Designing a minibinder against Streptomyces Cas2

The target is the CRISPR-associated endoribonuclease Cas2 from Streptomyces: MDLLLTYDVDTTTPEGRRRLRRVAKLCEGHGIRVQKSVFEIVSDDKNLLMLLGKLDSIVNADCDSIRIYRLPHEGFESVQTLGIAEAQRHRDDLVL

The starting binder is: SKEAIKRYKEIEKEDEKLDKNFVKTGKGEEEFVLKSIRLYLQQLRIVYSYMSEEEARERLLQILKQLKGQPEMFGNLPLDKHQKLVDEVKKEYQ

Modelled complex:
């Protein structure tokens, strides 16, 4: 399944900057960064559940936001781009 | 492998200790930033250990390029220090 993950982490504190680094590192292990806070992830139910559990352990529910969209139909193959955004080749098993 | 997971967790603990020291003292920001980025790349190298050497190198270089656009993650790094990190990644896989 093709997932679009976006995050908005509060970086006004040192702890918030650390949470951002942990979120970004985790996402780099699950997919490809396509914008500063946007990842494209090819996943299955098991890896998604693991990702959600790890993200939940990192974020501060009072000030952070993560959104995950499951793309319908052709997923990332139907993406329209402008500028320097190129479609990226995904890999199946990127999880620790 | 169990060794890779253990090493990953060791790096995570080292990064936490580094962060706590910087928060406590407020000093040595450039050294803190440089060390933090090196630990980050070391952990990602473990994540990318299943890739070919060339693929892993390109992924790490892309991450360094992206870090220039995101000072909120690690703060601002002088251009010469950033280039030093780039050169280290390129050299490691020659």
């Amino acid at each position: 399944m093709d997932l679009l993950l976006t995050y908005d982490v509060d970086t006004t504190t040192p702890e918030g900057r650390r949470r951002l680094r942990r979120v970004a590192k985790l996402c780099e292990g699950h997919g490809i960064r396509v914008q500063k806070s946007v990842f494209e992830i090819v996943s299955d139910d098991k890896n998604l559940l693991m990702l959600l559990g790890k993200l939940d352990s990192i974020v501060n529910a009072d000030c952070d936001s993560i959104r995950i969209y499951r793309l319908p139909h052709e997923g990332f193959e139907s993406v329209q781009t402008l500028g320097i955004a190129e479609a990226q080749r995904h890999r199946d098993d990127l999880v620790l | 492998s169990k060794e890779a997971i253990k090493r990953y967790k060791e790096i995570e603990k080292e990064d936490e200790k580094l962060d706590k020291n910087f928060v406590k003292t407020g000093k040595g920001e450039e050294e803190f930033v440089l060390k933090s980025i090196r630990l980050y790349l070391q952990q990602l190298r473990i994540v990318y250990s299943y890739m070919s050497e060339e693929e892993a190198r390109e992924r790490l270089l892309q991450i360094l390029k992206q870090l220039k656009g995101q000072p909120e993650m690690f703060g601002n790094l002088p251009l010469d220090k950033h280039q030093k990190l780039v050169d280290e990644v390129k050299k490691e896989y020659q």

All structures and binding outcomes here are computed predictions, with no experimental measurements behind them.

1. Q: How does F74W affect the starting design's binding strength? A: Predicted binding strength decreases. The binder's loop residue Phe74 rests against target Arg21, whereas the tryptophan variant cannot be placed reliably. The larger ring may not fit there, and phenylalanine stays.

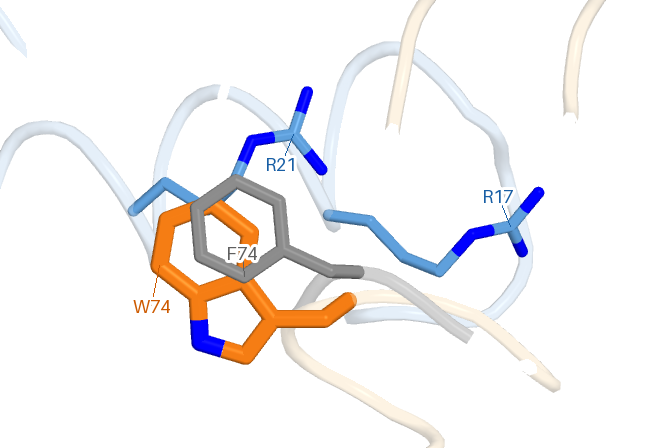
F74W near target Arg17 and Arg21, with the old side chain gray, the new one orange and target residues blue. The close-ups each come from a single predicted structure, whose polar contacts are dashed; some don't hold up in repeat predictions, and the text doesn't count them.

2. Q: Does Y50F strengthen binding? A: Yes, in the prediction, and this becomes the best design so far. The binder's loop residue Tyr50 lies against target Leu94; Phe50, lacking the hydroxyl, has no consistent partner. The binder shifts, bringing its Phe22 against target Pro14 and Arg18 and switching its Asp19 salt bridge from target Arg21 to Arg22. The benefit may therefore be indirect.

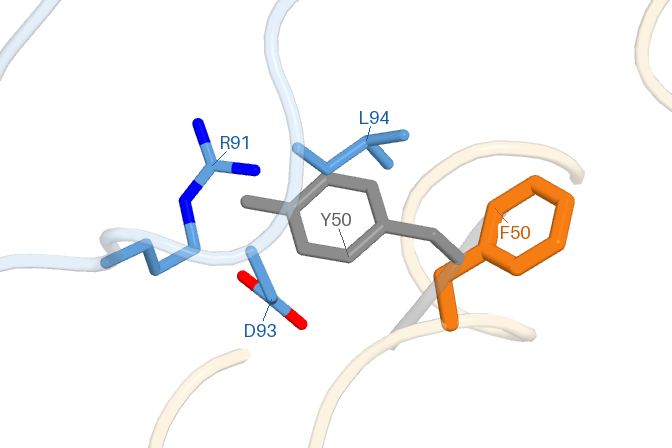
Y50F with target Arg91, Asp93 and Leu94.

3. Q: Is E12D better than, worse than or equivalent to the best design so far? A: It is predicted to be worse. In the binder's first helix, Glu12 has no lasting target contact, while the shorter Asp12 forms a salt bridge with target Lys25. Binder contacts with target Arg18 and Arg22 disappear, however, perhaps outweighing that gain.

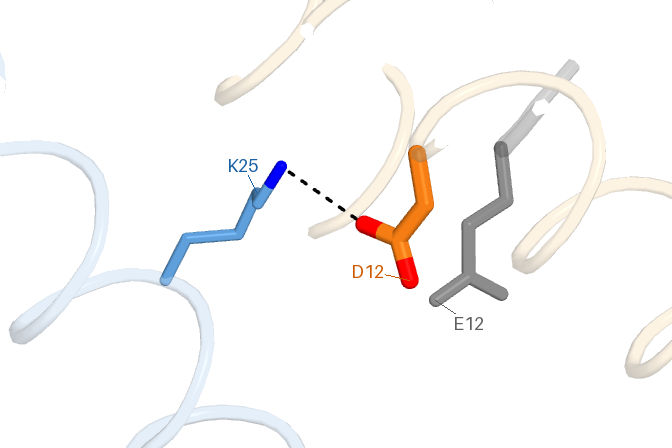
E12D with target Lys25.

4. Q: Is E29W an improvement or a regression? A: A large predicted regression. Glu29, in the binder's second helix, touches target Pro14 and pairs with target Arg17. Tryptophan yields no dependable binding arrangement, plausibly because it adds bulk while removing a complementary charge.

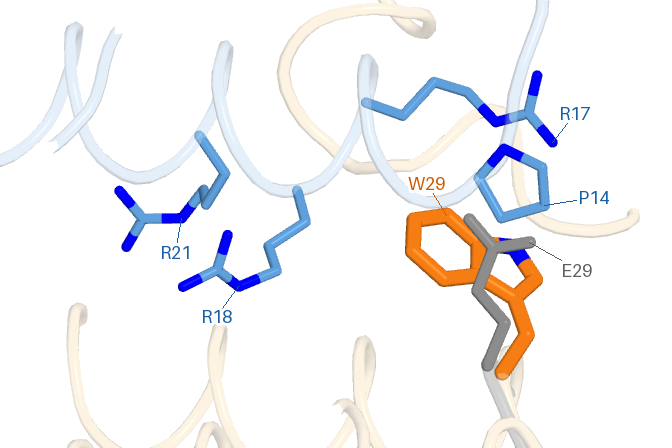
E29W with target Pro14, Arg17, Arg18 and Arg21.

5. Q: What is the predicted consequence of G75D? A: Decline. The binder's loop residue Gly75 only grazes target Arg17 and Arg21. Aspartate gains a salt bridge to Arg17, but the binder's first helix loses contacts with target Arg18 and Arg22. The loop may need glycine's flexibility or small size.

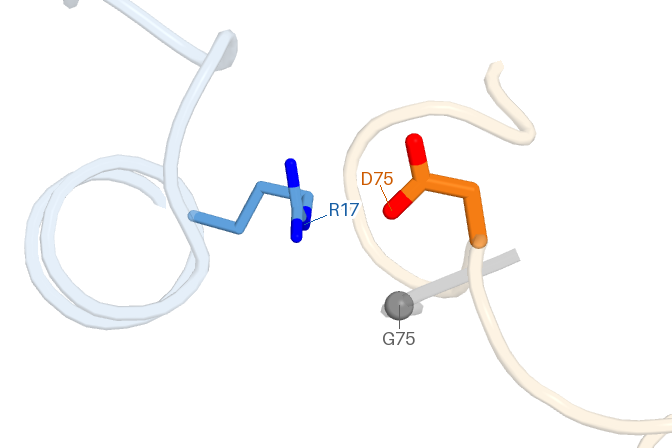
G75D with target Arg17, the old binder overlaid on the new pose.

6. Q: What does E72D do to binding? A: It impairs modelled binding. The binder's loop residue Glu72 lies against target Thr11 and Arg17; Asp72 meets target Leu20 instead, and the binder moves. Since the charge is unchanged, glutamate's longer reach probably matters.

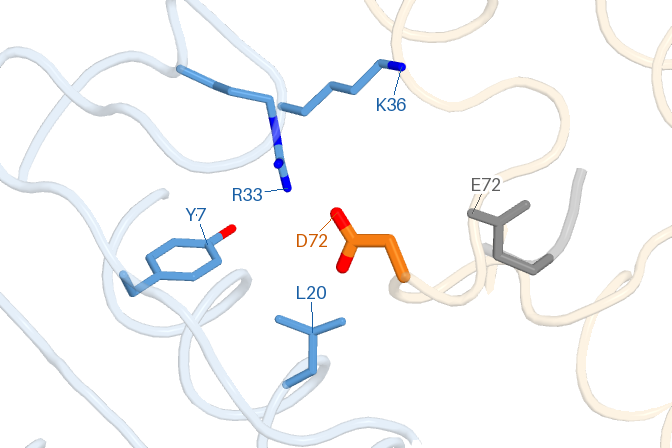
E72D with target Tyr7, Leu20, Arg33 and Lys36, the old binder overlaid on the new pose.

7. Q: What impact does M73E have on binding strength? A: Predicted strength is essentially unaffected. In the binder's loop, both side chains press against target Leu20 and Arg21. As the binder shifts, a salt bridge to target Arg33 replaces a backbone hydrogen bond to Arg21, and binder Lys20 approaches the like-charged target Arg18. Gains and costs may cancel, and methionine stays.

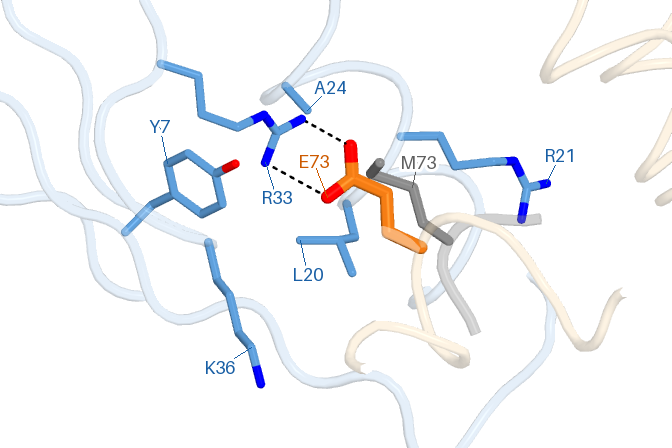
M73E with target residues including Leu20, Arg21 and Arg33.

8. Q: Does Y8Q strengthen binding? A: Yes, predicted binding strengthens, and the mutation is kept alongside Y50F. Tyr8, in the binder's first helix, contacts target Leu96, while the smaller glutamine finds no regular partner. The binder repositions, pairing its Glu12, Asp15 and Asp19 with target Lys25, Arg18 and Arg21, respectively. This charge matching may more than repay the contacts given up.

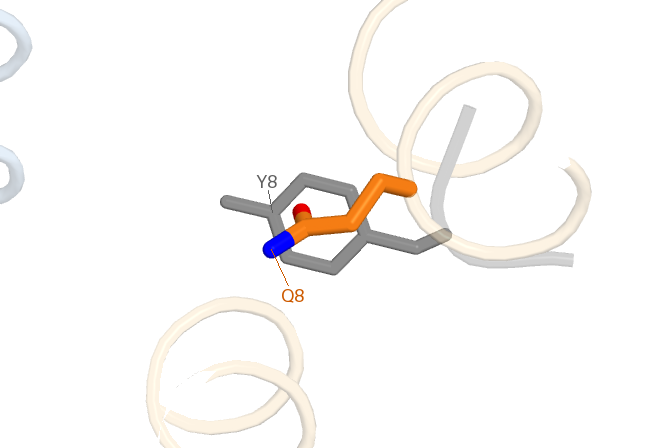
Y8Q, the old binder overlaid on the new pose, with no target residue near enough to draw.

9. Q: Does D19F give a better, worse or equivalent binder? A: A far better one, by prediction, and it is carried forward. Asp19, in the binder's first helix, touches target Arg18 and forms a salt bridge with target Arg21. Phenylalanine gives up that bridge and lies across target Pro14, Glu15 and Arg18. The proline ring and the carbon stems of the charged side chains likely offer a good surface for an aromatic ring.

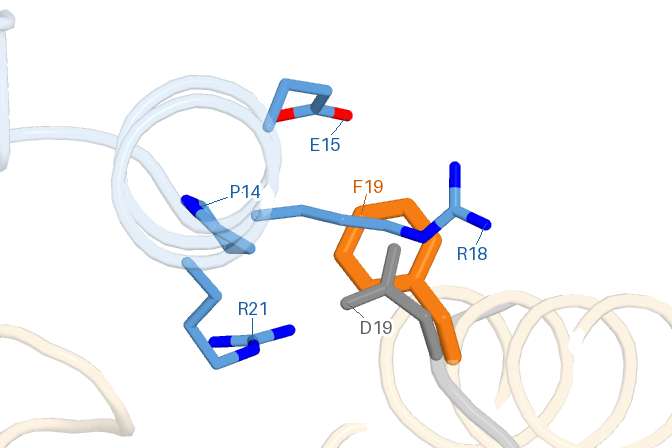
D19F with target Pro14, Glu15, Arg18 and Arg21.

10. Q: Is Q70W an improvement or a regression over the best design so far? A: A large computed regression. The binder's loop residue Gln70 hydrogen-bonds to target Arg33 and leans on target Lys36. Tryptophan touches both but loses the bond, and the binder shifts, breaking contacts from its Tyr48 and Ile63 to target Glu28. A slim polar side chain seems better suited here.

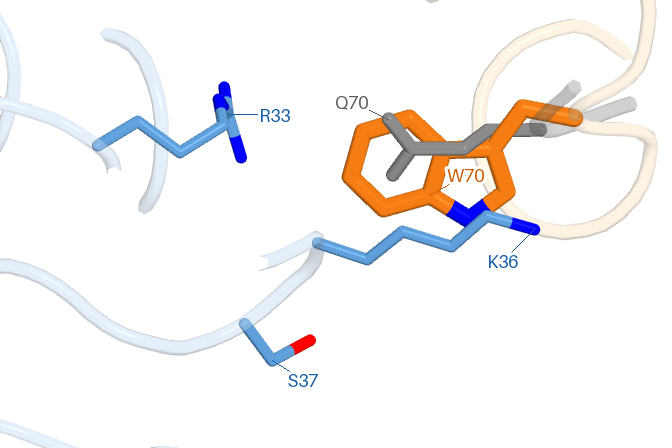
Q70W with target Arg33, Lys36 and Ser37.

11. Q: Briefly, what follows from G75D now that Y8Q/D19F is also present? A: A steep predicted decline. Binder Gly75 just brushes target Arg17, and with aspartate no convincing complex emerges. As before, the loop appears to prefer glycine despite the nearby positive charge.

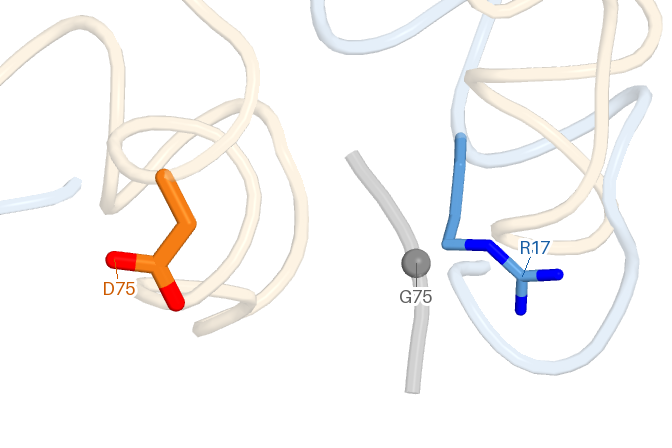
G75D with target Arg17, the variant overlaid on the earlier design's pose.

12. Q: What does D15S do to binding? A: It severely impairs predicted binding. Asp15, in the binder's first helix, forms a salt bridge with target Arg18. Neutral serine cannot supply that attraction, which may explain why the variant's position on the target becomes uncertain.

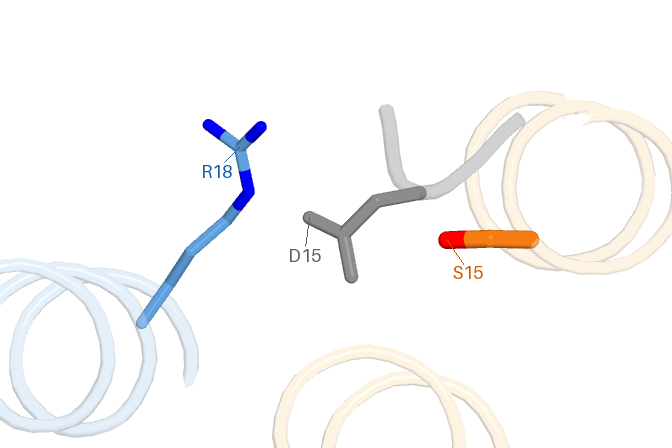
D15S with target Arg18, the variant overlaid on the earlier design's pose.

13. Q: How does R59S affect binding strength? A: Computed strength falls sharply. Arg59, in the binder's third helix, pairs with target Glu28 and hydrogen-bonds to the backbone of target Gly31. The short serine maintains neither contact, and binder Tyr48 and Gln66 also lose their bonds to the target backbone. Arginine's length and charge seem to secure this whole region.

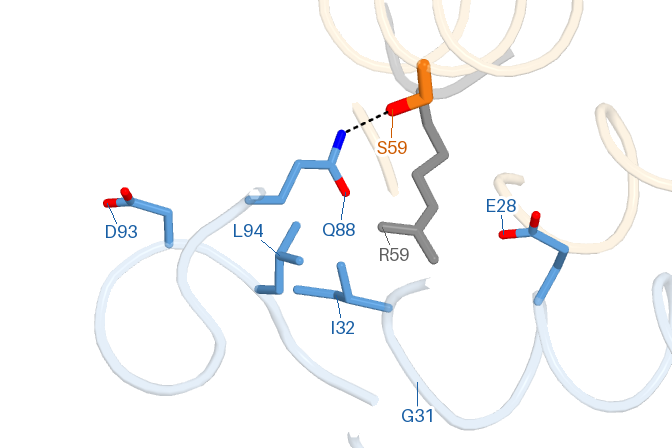
R59S with target residues including Glu28, Gly31 and Ile32.

14. Q: Does Q43W strengthen binding? A: No, binding is expected to be much weaker. Gln43, in the binder's second helix, lies along target Lys25 and hydrogen-bonds to it. Tryptophan leaves no trustworthy placement, suggesting that its ring crowds the site or cannot replace the amide's bond.

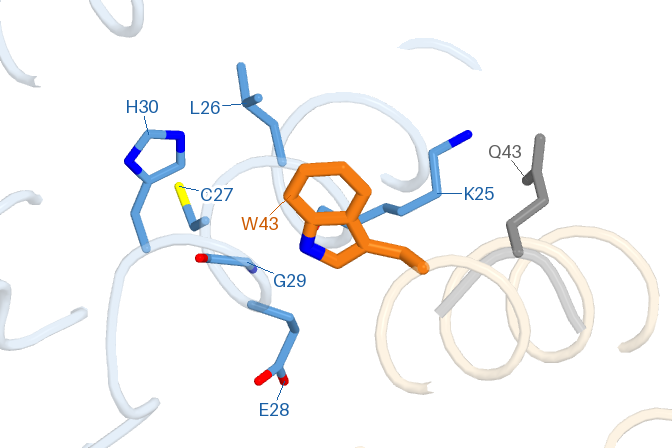
Q43W with target residues Lys25 through His30.

15. Q: Is the Q62S variant better, worse or equivalent? A: About equivalent in the prediction. Gln62, in the binder's third helix, only skims target Glu86 and Gln88, and serine makes no persistent contact. There is apparently little to lose, and glutamine stays.

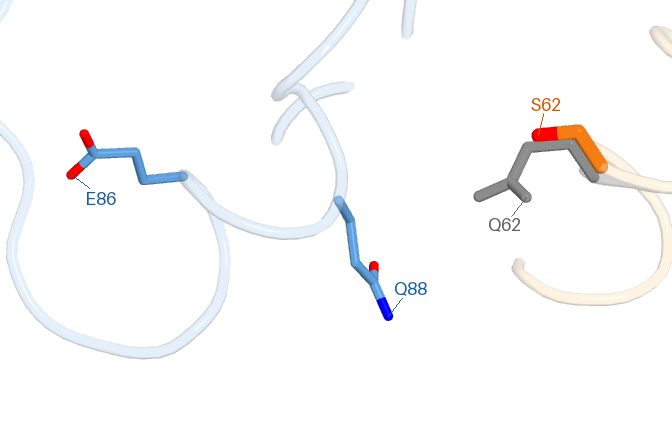
Q62S with target Glu86 and Gln88.

16. Q: Is Q66E an improvement or a regression? A: A large predicted regression. Gln66, in the binder's third helix, sits against target Arg33 and hydrogen-bonds to its backbone. Glutamate hardly contacts that arginine despite its opposite charge, and binder Tyr48 and Arg59 lose their bonds to the target backbone. One possible cause is that glutamate lacks glutamine's hydrogen-bond donor.

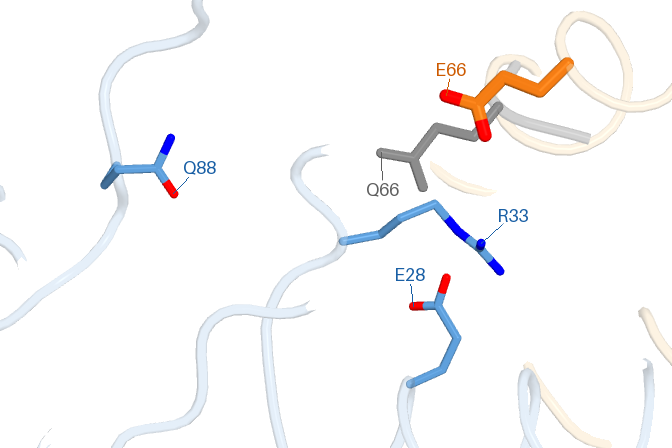
Q66E with target Glu28, Arg33 and Gln88.

The best design overall is Y8Q/D19F/Y50F, with a confidently modelled interface and far better predicted binding than the start: SKEAIKRQKEIEKEDEKLFKNFVKTGKGEEEFVLKSIRLYLQQLRIVYSFMSEEEARERLLQILKQLKGQPEMFGNLPLDKHQKLVDEVKKEYQ

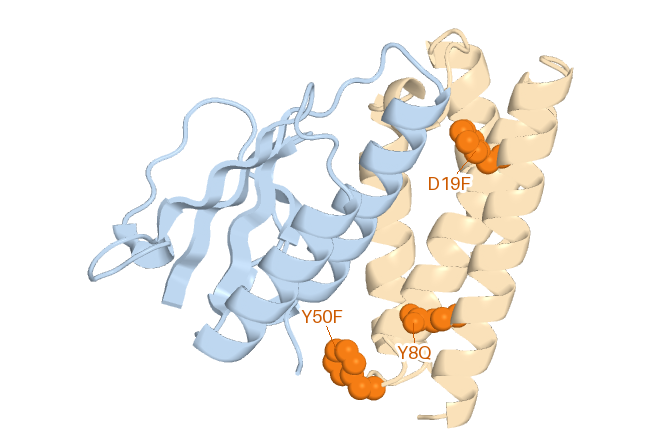
The final complex, with the target pale blue, the binder pale orange and the Y8Q/D19F/Y50F side chains as orange spheres.

What does this target want from a binder? On the first helix, the predictions favor an aromatic ring at position 19, covering target Pro14, Glu15 and Arg18, and an acid at 15 to pair with Arg18, as binder Glu12 also does in the final design. They also favor binder Gln8 and Phe50 over tyrosines, although direct contacts do not explain why.

On the other helices, they favor side chains with the right reach and hydrogen-bonding groups: binder Gln43 for target Lys25, binder Arg59 for target Glu28 and Gly31, and binder Gln66 for the backbone of target Arg33. In the binder's loop, they favor polar Gln70, the length of Glu72, Phe74 and small Gly75. Binder position 73 accepts methionine or glutamate, and 62 tolerates serine.

The predictions argue against tryptophan at binder positions 29, 43, 70 and 74, serine at 15 or 59, and shortening Glu12 or Glu72. They also discourage adding acids simply because the target is rich in arginine, as binder positions 66 and 75 show. A new salt bridge has to be weighed against what changes across the rest of the interface.